Designing a minibinder against bacterial lactaldehyde reductase

Target, bacterial lactaldehyde reductase (possibly a single domain of it): MLIAANMAGIAFSNAQVGLVHALAHSVGAKFKVHHGLANSILLPACLRYNADACGEIYLNILSALGVNIERIQPDEAGDVLADKIVEFTKKLSLPQKLRDVGVPEKGLKECSEIALSDGAIIYNPKFVTDSTEILRIYQLAW

Starting binder, 80 residues: YEEELEALFLGYDDEDAKRAVRILEKLVREMKGFSEDEAREYLREIINEAMEEDEFDVRVLIAFLIAWEYAKERIKKRKQ

Computed backbone of the complex, before any changes:
């Protein structure tokens, strides 16, 4: 408990949230989705996308949440953390998918192109140079 | 536990991290004595308020998750 709380002290920096922010900003601007709500819907998919670059940070967060990380590899931590967030937002009755908040499937391609040019994306731990990667993330969150 | 939460961010000079600690401390204090259902409904209410004030972002979401897990552990201990 006490040691696990020590690991939770690592808050996400702009570098850790750049992808989520770029994607949320695009759908929010295009389809009038509340920015924070879009972030909560997109965060799980973005964690899975960044998992191979942020595994130790994600393990630290998981440990702080009380998860036994002995058998969790760094490249698995993003999926485990994403699952914890989905479980939590479900318990709070928050929308789970972009379609639930008025984002049409046909709009995802344009949003992915807009998000690629968003300045916040340059802070992402991985370079994102192709809007098809972003489209794939949107499709998982739809 | 309040002292433990404050020690959690010692050594960090990040204003966003300090904000997350203050949020965590407030939530843990206000949920003292809550049942699991009361904690869930309280967090839902606070998230809605954060959205209305345009203060709900990724770091705030993580702080709420930590507070929720902490509250669940306290509830389990009281029942033992």
């Amino acid at each position: 408990m006490l040691i696990a709380a020590n690991m939770a002290g690592i808050a996400f920096s702009n570098a850790q949230v750049g992808l989520v922010h770029a994607l949320a900003h695009s759908v929010g601007a295009k389809f009038k989705v509340h920015h924070g709500l879009a972030n909560s819907i997109l965060l799980p998919a973005c964690l899975r996308y960044n998992a191979d670059a942020c595994g130790e940070i994600y393990l630290n967060i998981l440990s702080a949440l009380g998860v036994n990380i002995e058998r969790i590899q760094p490249d698995e931590a993003g999926d485990v953390l994403a699952d914890k967030i989905v479980e939590f937002t479900k318990k709070l009755s928050l929308p789970q998918k972009l379609r639930d908040v008025g984002v049409p499937e046909k709009g995802l391609k344009e949003c992915s192109e807009i998000a690629l040019s968003d300045g916040a994306i340059i802070y992402n731990p991985k370079f994102v140079t192709d809007s098809t990667e972003i489209l794939r993330i949107y499709q998982l969150a739809w | 536990y309040e002292e433990e939460l404050e020690a959690l961010f010692l050594g960090y000079d990040d204003e966003d991290a300090k904000r997350a600690v203050r949020i965590l401390e407030k939530l843990v204090r206000e949920m003292k004595g809550f049942s699991e259902d009361e904690a869930r409904e309280y967090l839902r209410e606070i998230i809605n308020e954060a959205m209305e004030e345009d203060e709900f972002d990724v770091r705030v979401l993580i702080a709420f998750l930590i507070a929720w897990e902490y509250a669940k552990e306290r509830i389990k201990k009281r029942k033992q």

The site was a mostly helical, hydrophobic surface. Binder helix 4 lay across it, from target Phe12, Val17 and Leu43 at one end to target Leu65, Phe88 and Lys91 at the other. Binder helix 3 and the following loop reached target His34, Gly36 and Leu94, while helix 1 rested against target Asn6 and Gly9.

All structures and outcomes here were computed, and none was confirmed by experiment. Mutations always refer to the binder, and each mutant was made from and compared with the best design so far, the incumbent.

1. W68T replaced a helix 4 tryptophan that lay against target Phe88 and Lys91. It was predicted to weaken binding greatly, and no reliable pose emerged. Threonine was probably too short to cover the aromatic ring and the lysine's hydrocarbon stem.

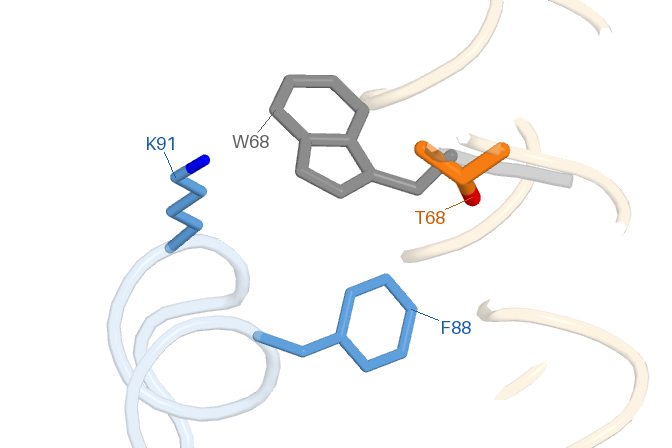
W68T beside target Phe88 and Lys91, with the old side chain gray, the new one orange and target residues blue. These views use one predicted model apiece and draw its polar contacts as dashes; the description keeps to bonds found in a majority of the models.

2. E4I changed a helix 1 glutamate that grazed target Leu2. Predicted binding hardly moved. Isoleucine only brushed target Ala5 and Ala64, likely burying too little surface to matter.

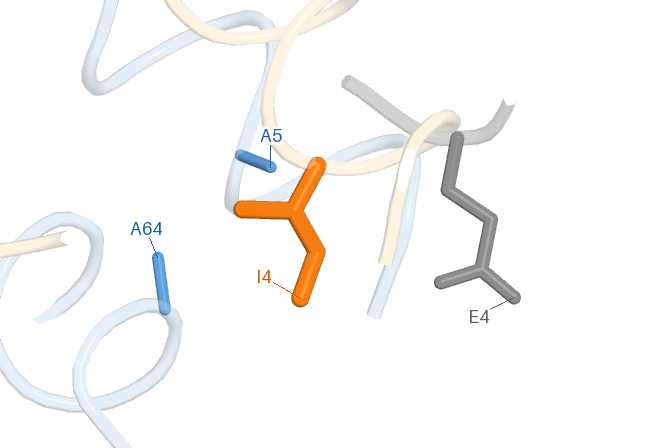
E4I with target Ala5 and Ala64.

3. F64I swapped out a helix 4 ring resting on target Phe88. This was predicted to strengthen binding, and the mutant became the incumbent. Isoleucine kept that contact, while the pose shifted and binder Arg40 met target Leu92. The smaller side chain may have let the helices settle better.

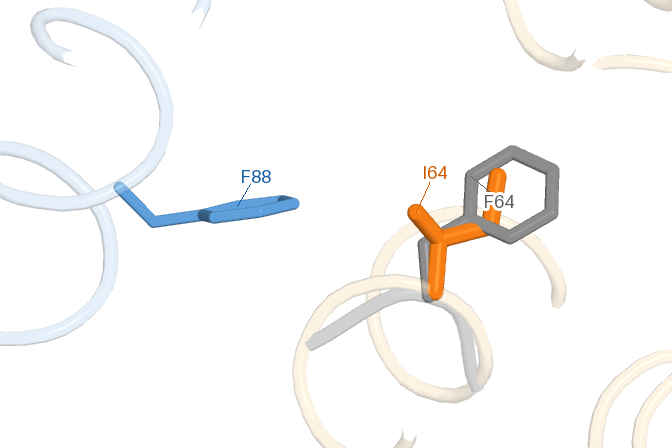
F64I next to target Phe88.

4. F9I altered a helix 1 phenylalanine that skimmed target Asn6. Modelled binding stayed about the same. Isoleucine found no steady partner, suggesting that the ring had contributed little.

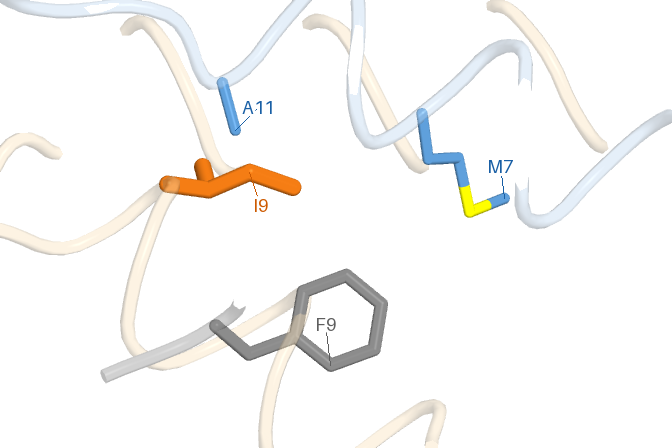
F9I with target Met7 and Ala11.

5. F9Y added a hydroxyl to that same ring near target Asn6. The prediction was essentially unchanged. The pose shifted, but tyrosine made no lasting target contact.

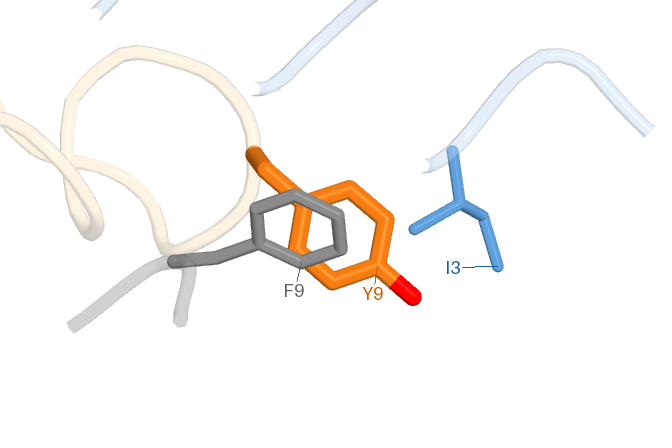
F9Y near target Ile3.

6. R44L and F56Q changed a helix 3 arginine, hydrogen-bonded to the backbone of target Leu92, and a loop phenylalanine lying on target Gly36. Together they were predicted to weaken binding severely, leaving no dependable pose. Leucine cannot make that side-chain hydrogen bond and glutamine offers no ring, so either loss could have been responsible.

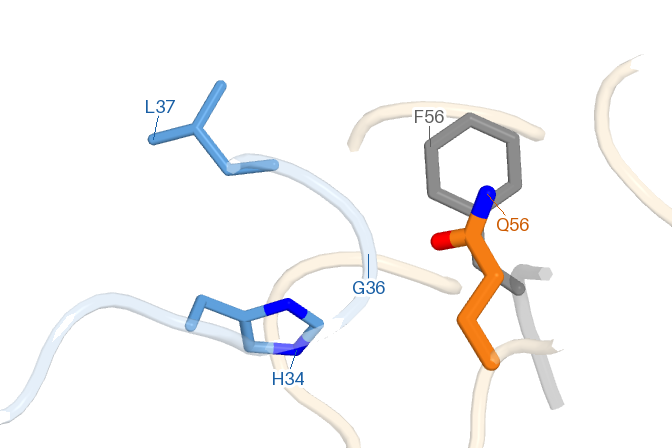
F56Q with target His34, Gly36 and Leu37.

7. F56S alone removed the ring over target Gly36. The mutation was predicted to weaken binding sharply. Serine only grazed target His35, Gly36 and Asn39. Despite some new packing elsewhere, the salt bridge from binder Glu69 to target Lys84 was among the contacts lost. Glycine leaves backbone exposed, and a broad ring probably covered it much better.

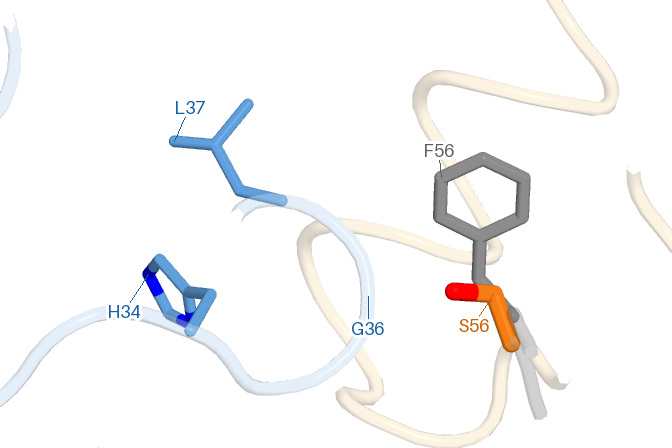
F56S beside target His34, Gly36 and Leu37.

8. L5V shortened a helix 1 leucine touching target Ile3. It left predicted binding about level. Valine held no steady contact, so that packing seemed dispensable.

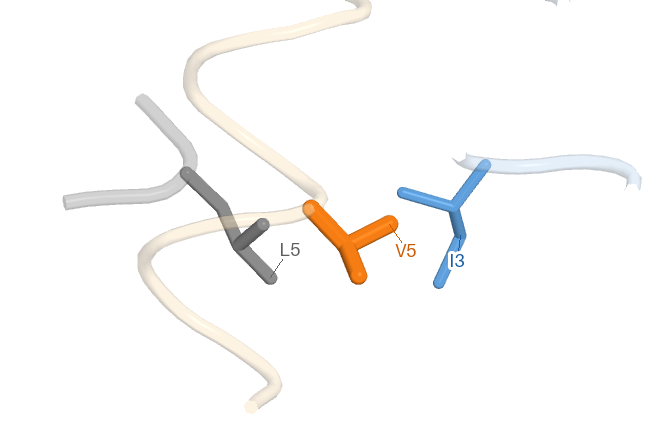
L5V near target Ile3.

9. F9N put an amide in place of the ring skimming target Asn6. No real change in binding was predicted. Asparagine hydrogen-bonded to target Ser13 while binder Arg59 lost its packing there, possibly an even trade.

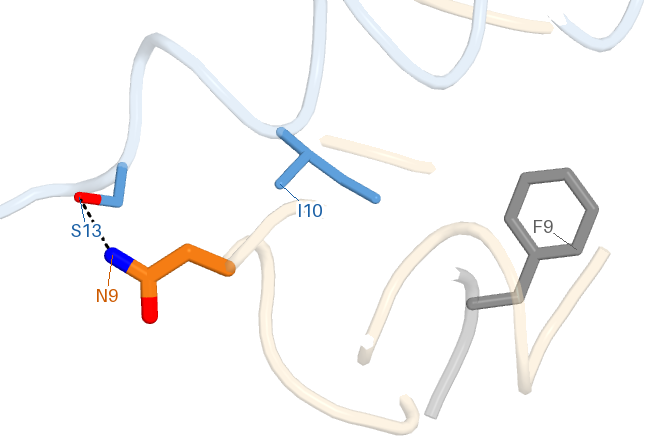
F9N with target Ile10 and Ser13.

10. D14N changed a loop aspartate brushing target Ser13 and Asn14, and L65Y enlarged a helix 4 leucine seated on target Leu65 and Phe88. The pair was predicted to weaken binding. The new asparagine had no steady partner. Tyrosine added packing on target Lys84 and Ile85 and a hydrogen bond to that lysine's backbone, but the pose shifted and contacts with target Phe12, Ser13 and Lys91 were lost. Its bulk may have displaced the helix, though neither mutation was tested alone.

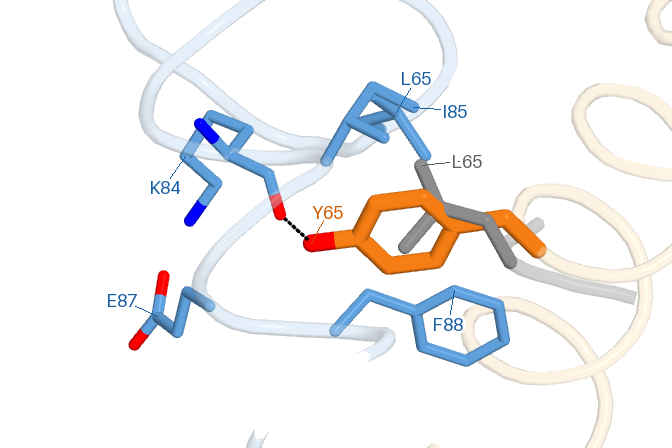
L65Y among target Leu65, Lys84, Ile85, Glu87 and Phe88.

11. L8M and F56M replaced a helix 1 leucine grazing target Met7 and Ile10 and the ring on target Gly36. This combination was predicted to weaken binding. Binder Met8 made no stable contact, while binder Met56 still covered the glycine and formed a backbone hydrogen bond to target Asn39. In the shifted pose, however, binder Leu61 left target Phe88. A flexible chain may have been a poor substitute for the ring.

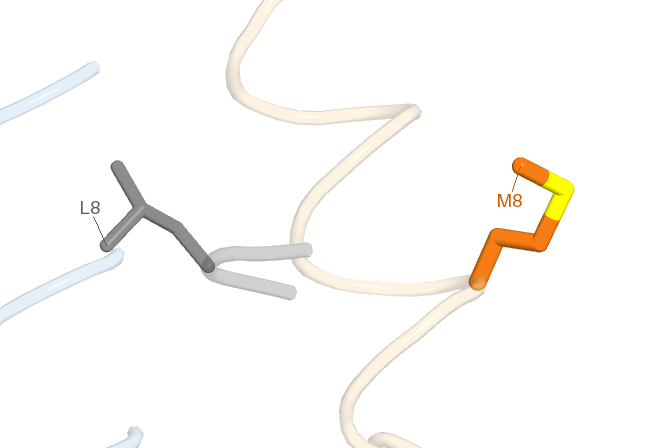
L8M, with no target residue close enough to draw.

12. D54L changed a loop aspartate at the edge of target His34, and E69I removed the helix 4 glutamate paired with target Lys84. They were predicted to weaken binding drastically, and the binder could not be placed with confidence. Losing the salt bridge was a plausible cause, but so was disturbing the loop.

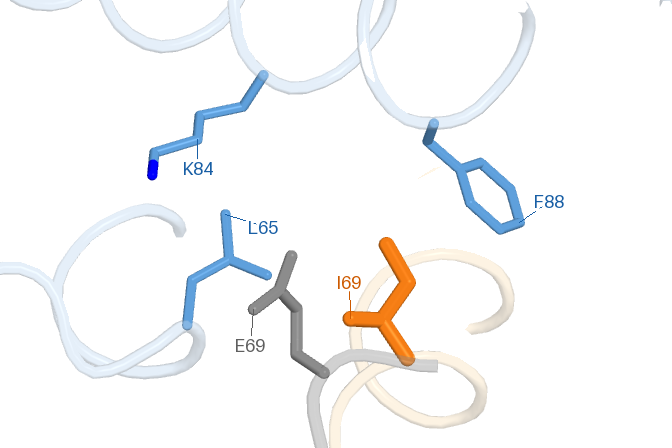
E69I with target Leu65, Lys84 and Phe88.

13. L8M, again near target Met7 and Ile10, came with W68F, at the tryptophan on target Phe88 and Lys91. Computed binding was much the same. Methionine found no steady partner, while phenylalanine kept both contacts in a shifted pose. Unlike threonine, a smaller aromatic side chain apparently sufficed.

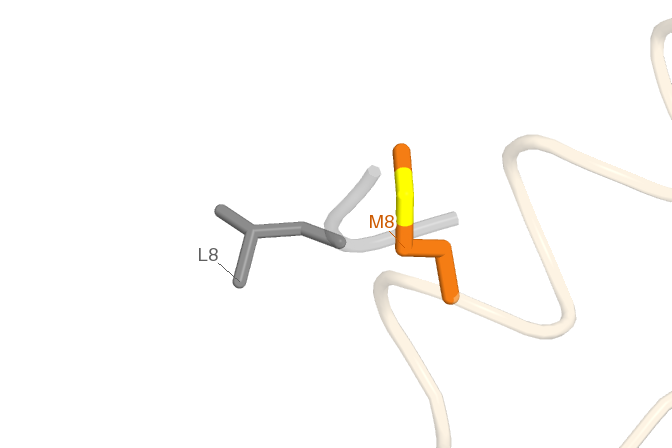
L8M in this double mutant, with no target residue within drawing range.

14. V58Y enlarged a helix 4 valine nestled among target Phe12, Val17, Asn39 and Leu43. The substitution was predicted to weaken binding. Tyrosine lost target Leu43, the pose moved, and binder Arg59 lost its hydrogen bond to the backbone of target Phe12. The hollow was probably too tight for the ring.

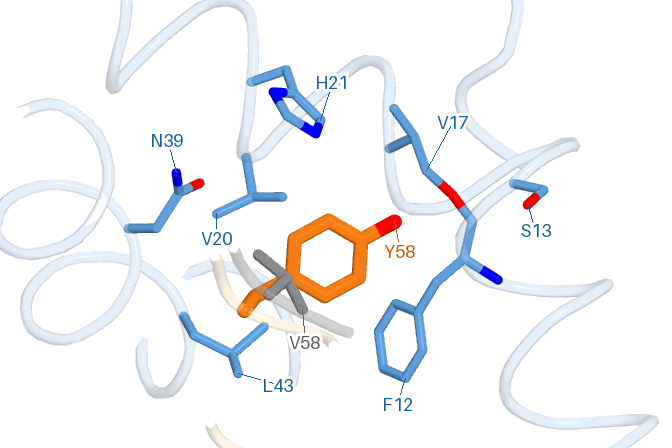
V58Y among target Phe12, Val17, Asn39 and Leu43.

15. V58P changed that same valine, and L65T shortened the leucine on target Leu65 and Phe88. Jointly they were predicted to strengthen binding, giving a new incumbent. Proline left target Phe12 but added target Val20 and His21, and threonine kept both of leucine's partners. As the pose shifted, binder Leu43 and Ile47 reached target Phe88. Proline is often tolerated at a helix start, and the two compact residues may have allowed closer seating.

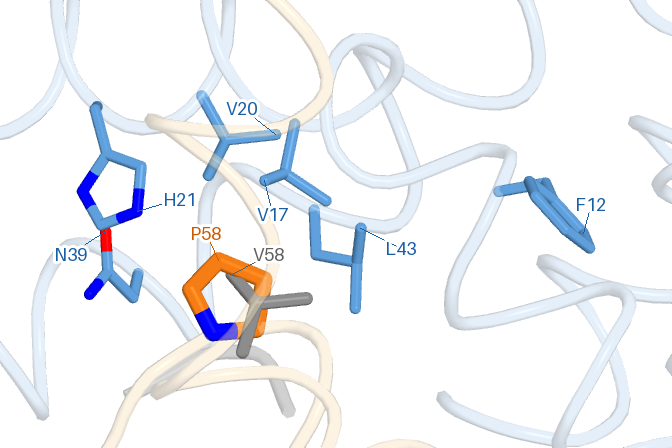
V58P with target Phe12, Val17, Val20, His21, Asn39 and Leu43.

16. T65L restored leucine where threonine touched target Leu65 and Phe88, keeping binder Pro58. The reversal was predicted to weaken binding greatly. Leucine additionally reached target Ile85, but the pose shifted, and binder Arg40 and Met51 lost their packing on target Leu92 and His34, respectively. Threonine therefore mattered alongside the proline, probably because it took up less room.

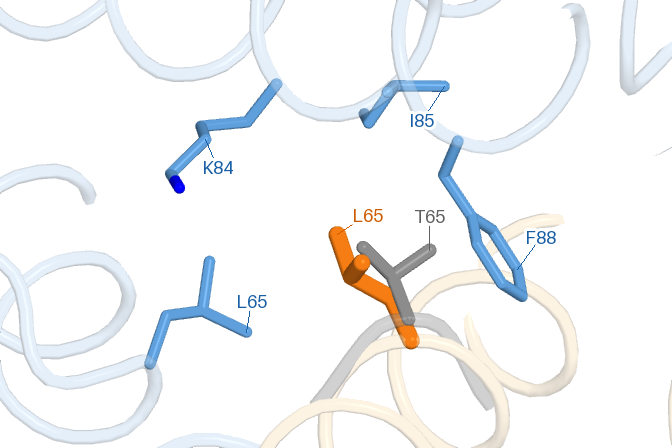
T65L beside target Leu65, Lys84, Ile85 and Phe88.

17. R59L replaced a helix 4 arginine that by now leaned only on target Val17. It was predicted to strengthen binding and was carried forward. Leucine touched both target Phe12 and Val17, and binder Phe56 gained target Ser40, although binder Asp57 lost a hydrogen bond to target His21. A nonpolar side chain likely suited this greasy patch better than a charged one.

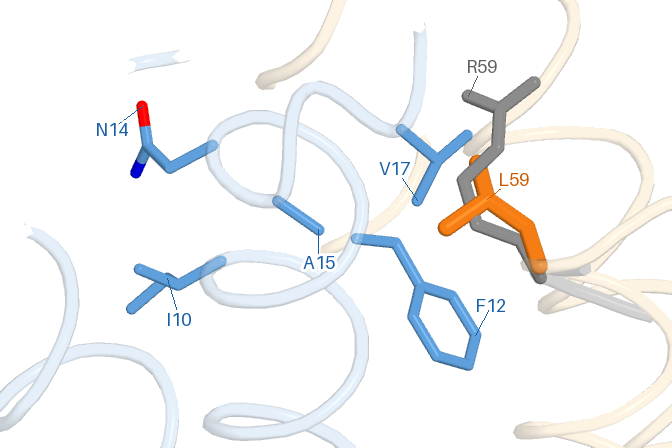
R59L with target Ile10, Phe12, Asn14, Ala15 and Val17.

The best design combined V58P, R59L, F64I and L65T, which together were predicted to strengthen binding greatly over the start, in a confidently modelled complex: YEEELEALFLGYDDEDAKRAVRILEKLVREMKGFSEDEAREYLREIINEAMEEDEFDPLVLIAITIAWEYAKERIKKRKQ

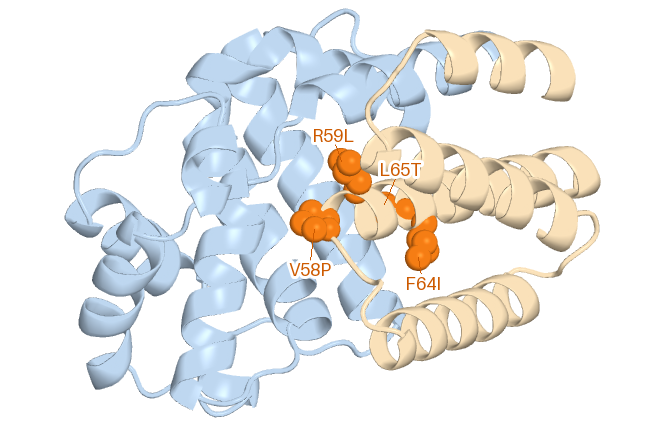
The final complex, with the target pale blue, the binder pale orange and the changed side chains as orange spheres.

For this target, the predictions favored a closely fitted, largely hydrophobic helix 4. That meant a compact residue at binder position 58 (proline, when paired with threonine at 65), leucine at 59 against target Phe12 and Val17, and isoleucine at 64 and an aromatic ring at 68 against target Phe88. Binder Leu61, Ile62 and Ile66 filled out this face but were never varied. In the loop, the predictions favored binder Phe56 over target Gly36. Binder Arg44, Asp54 and Glu69 seemed prudent to keep, though they were changed only in double mutants and the final pose lacked the salt bridge to target Lys84. Single mutations in helix 1 offered little. The predictions argued against bulk at binder positions 58 and 65, and against small polar residues at 56 and 68.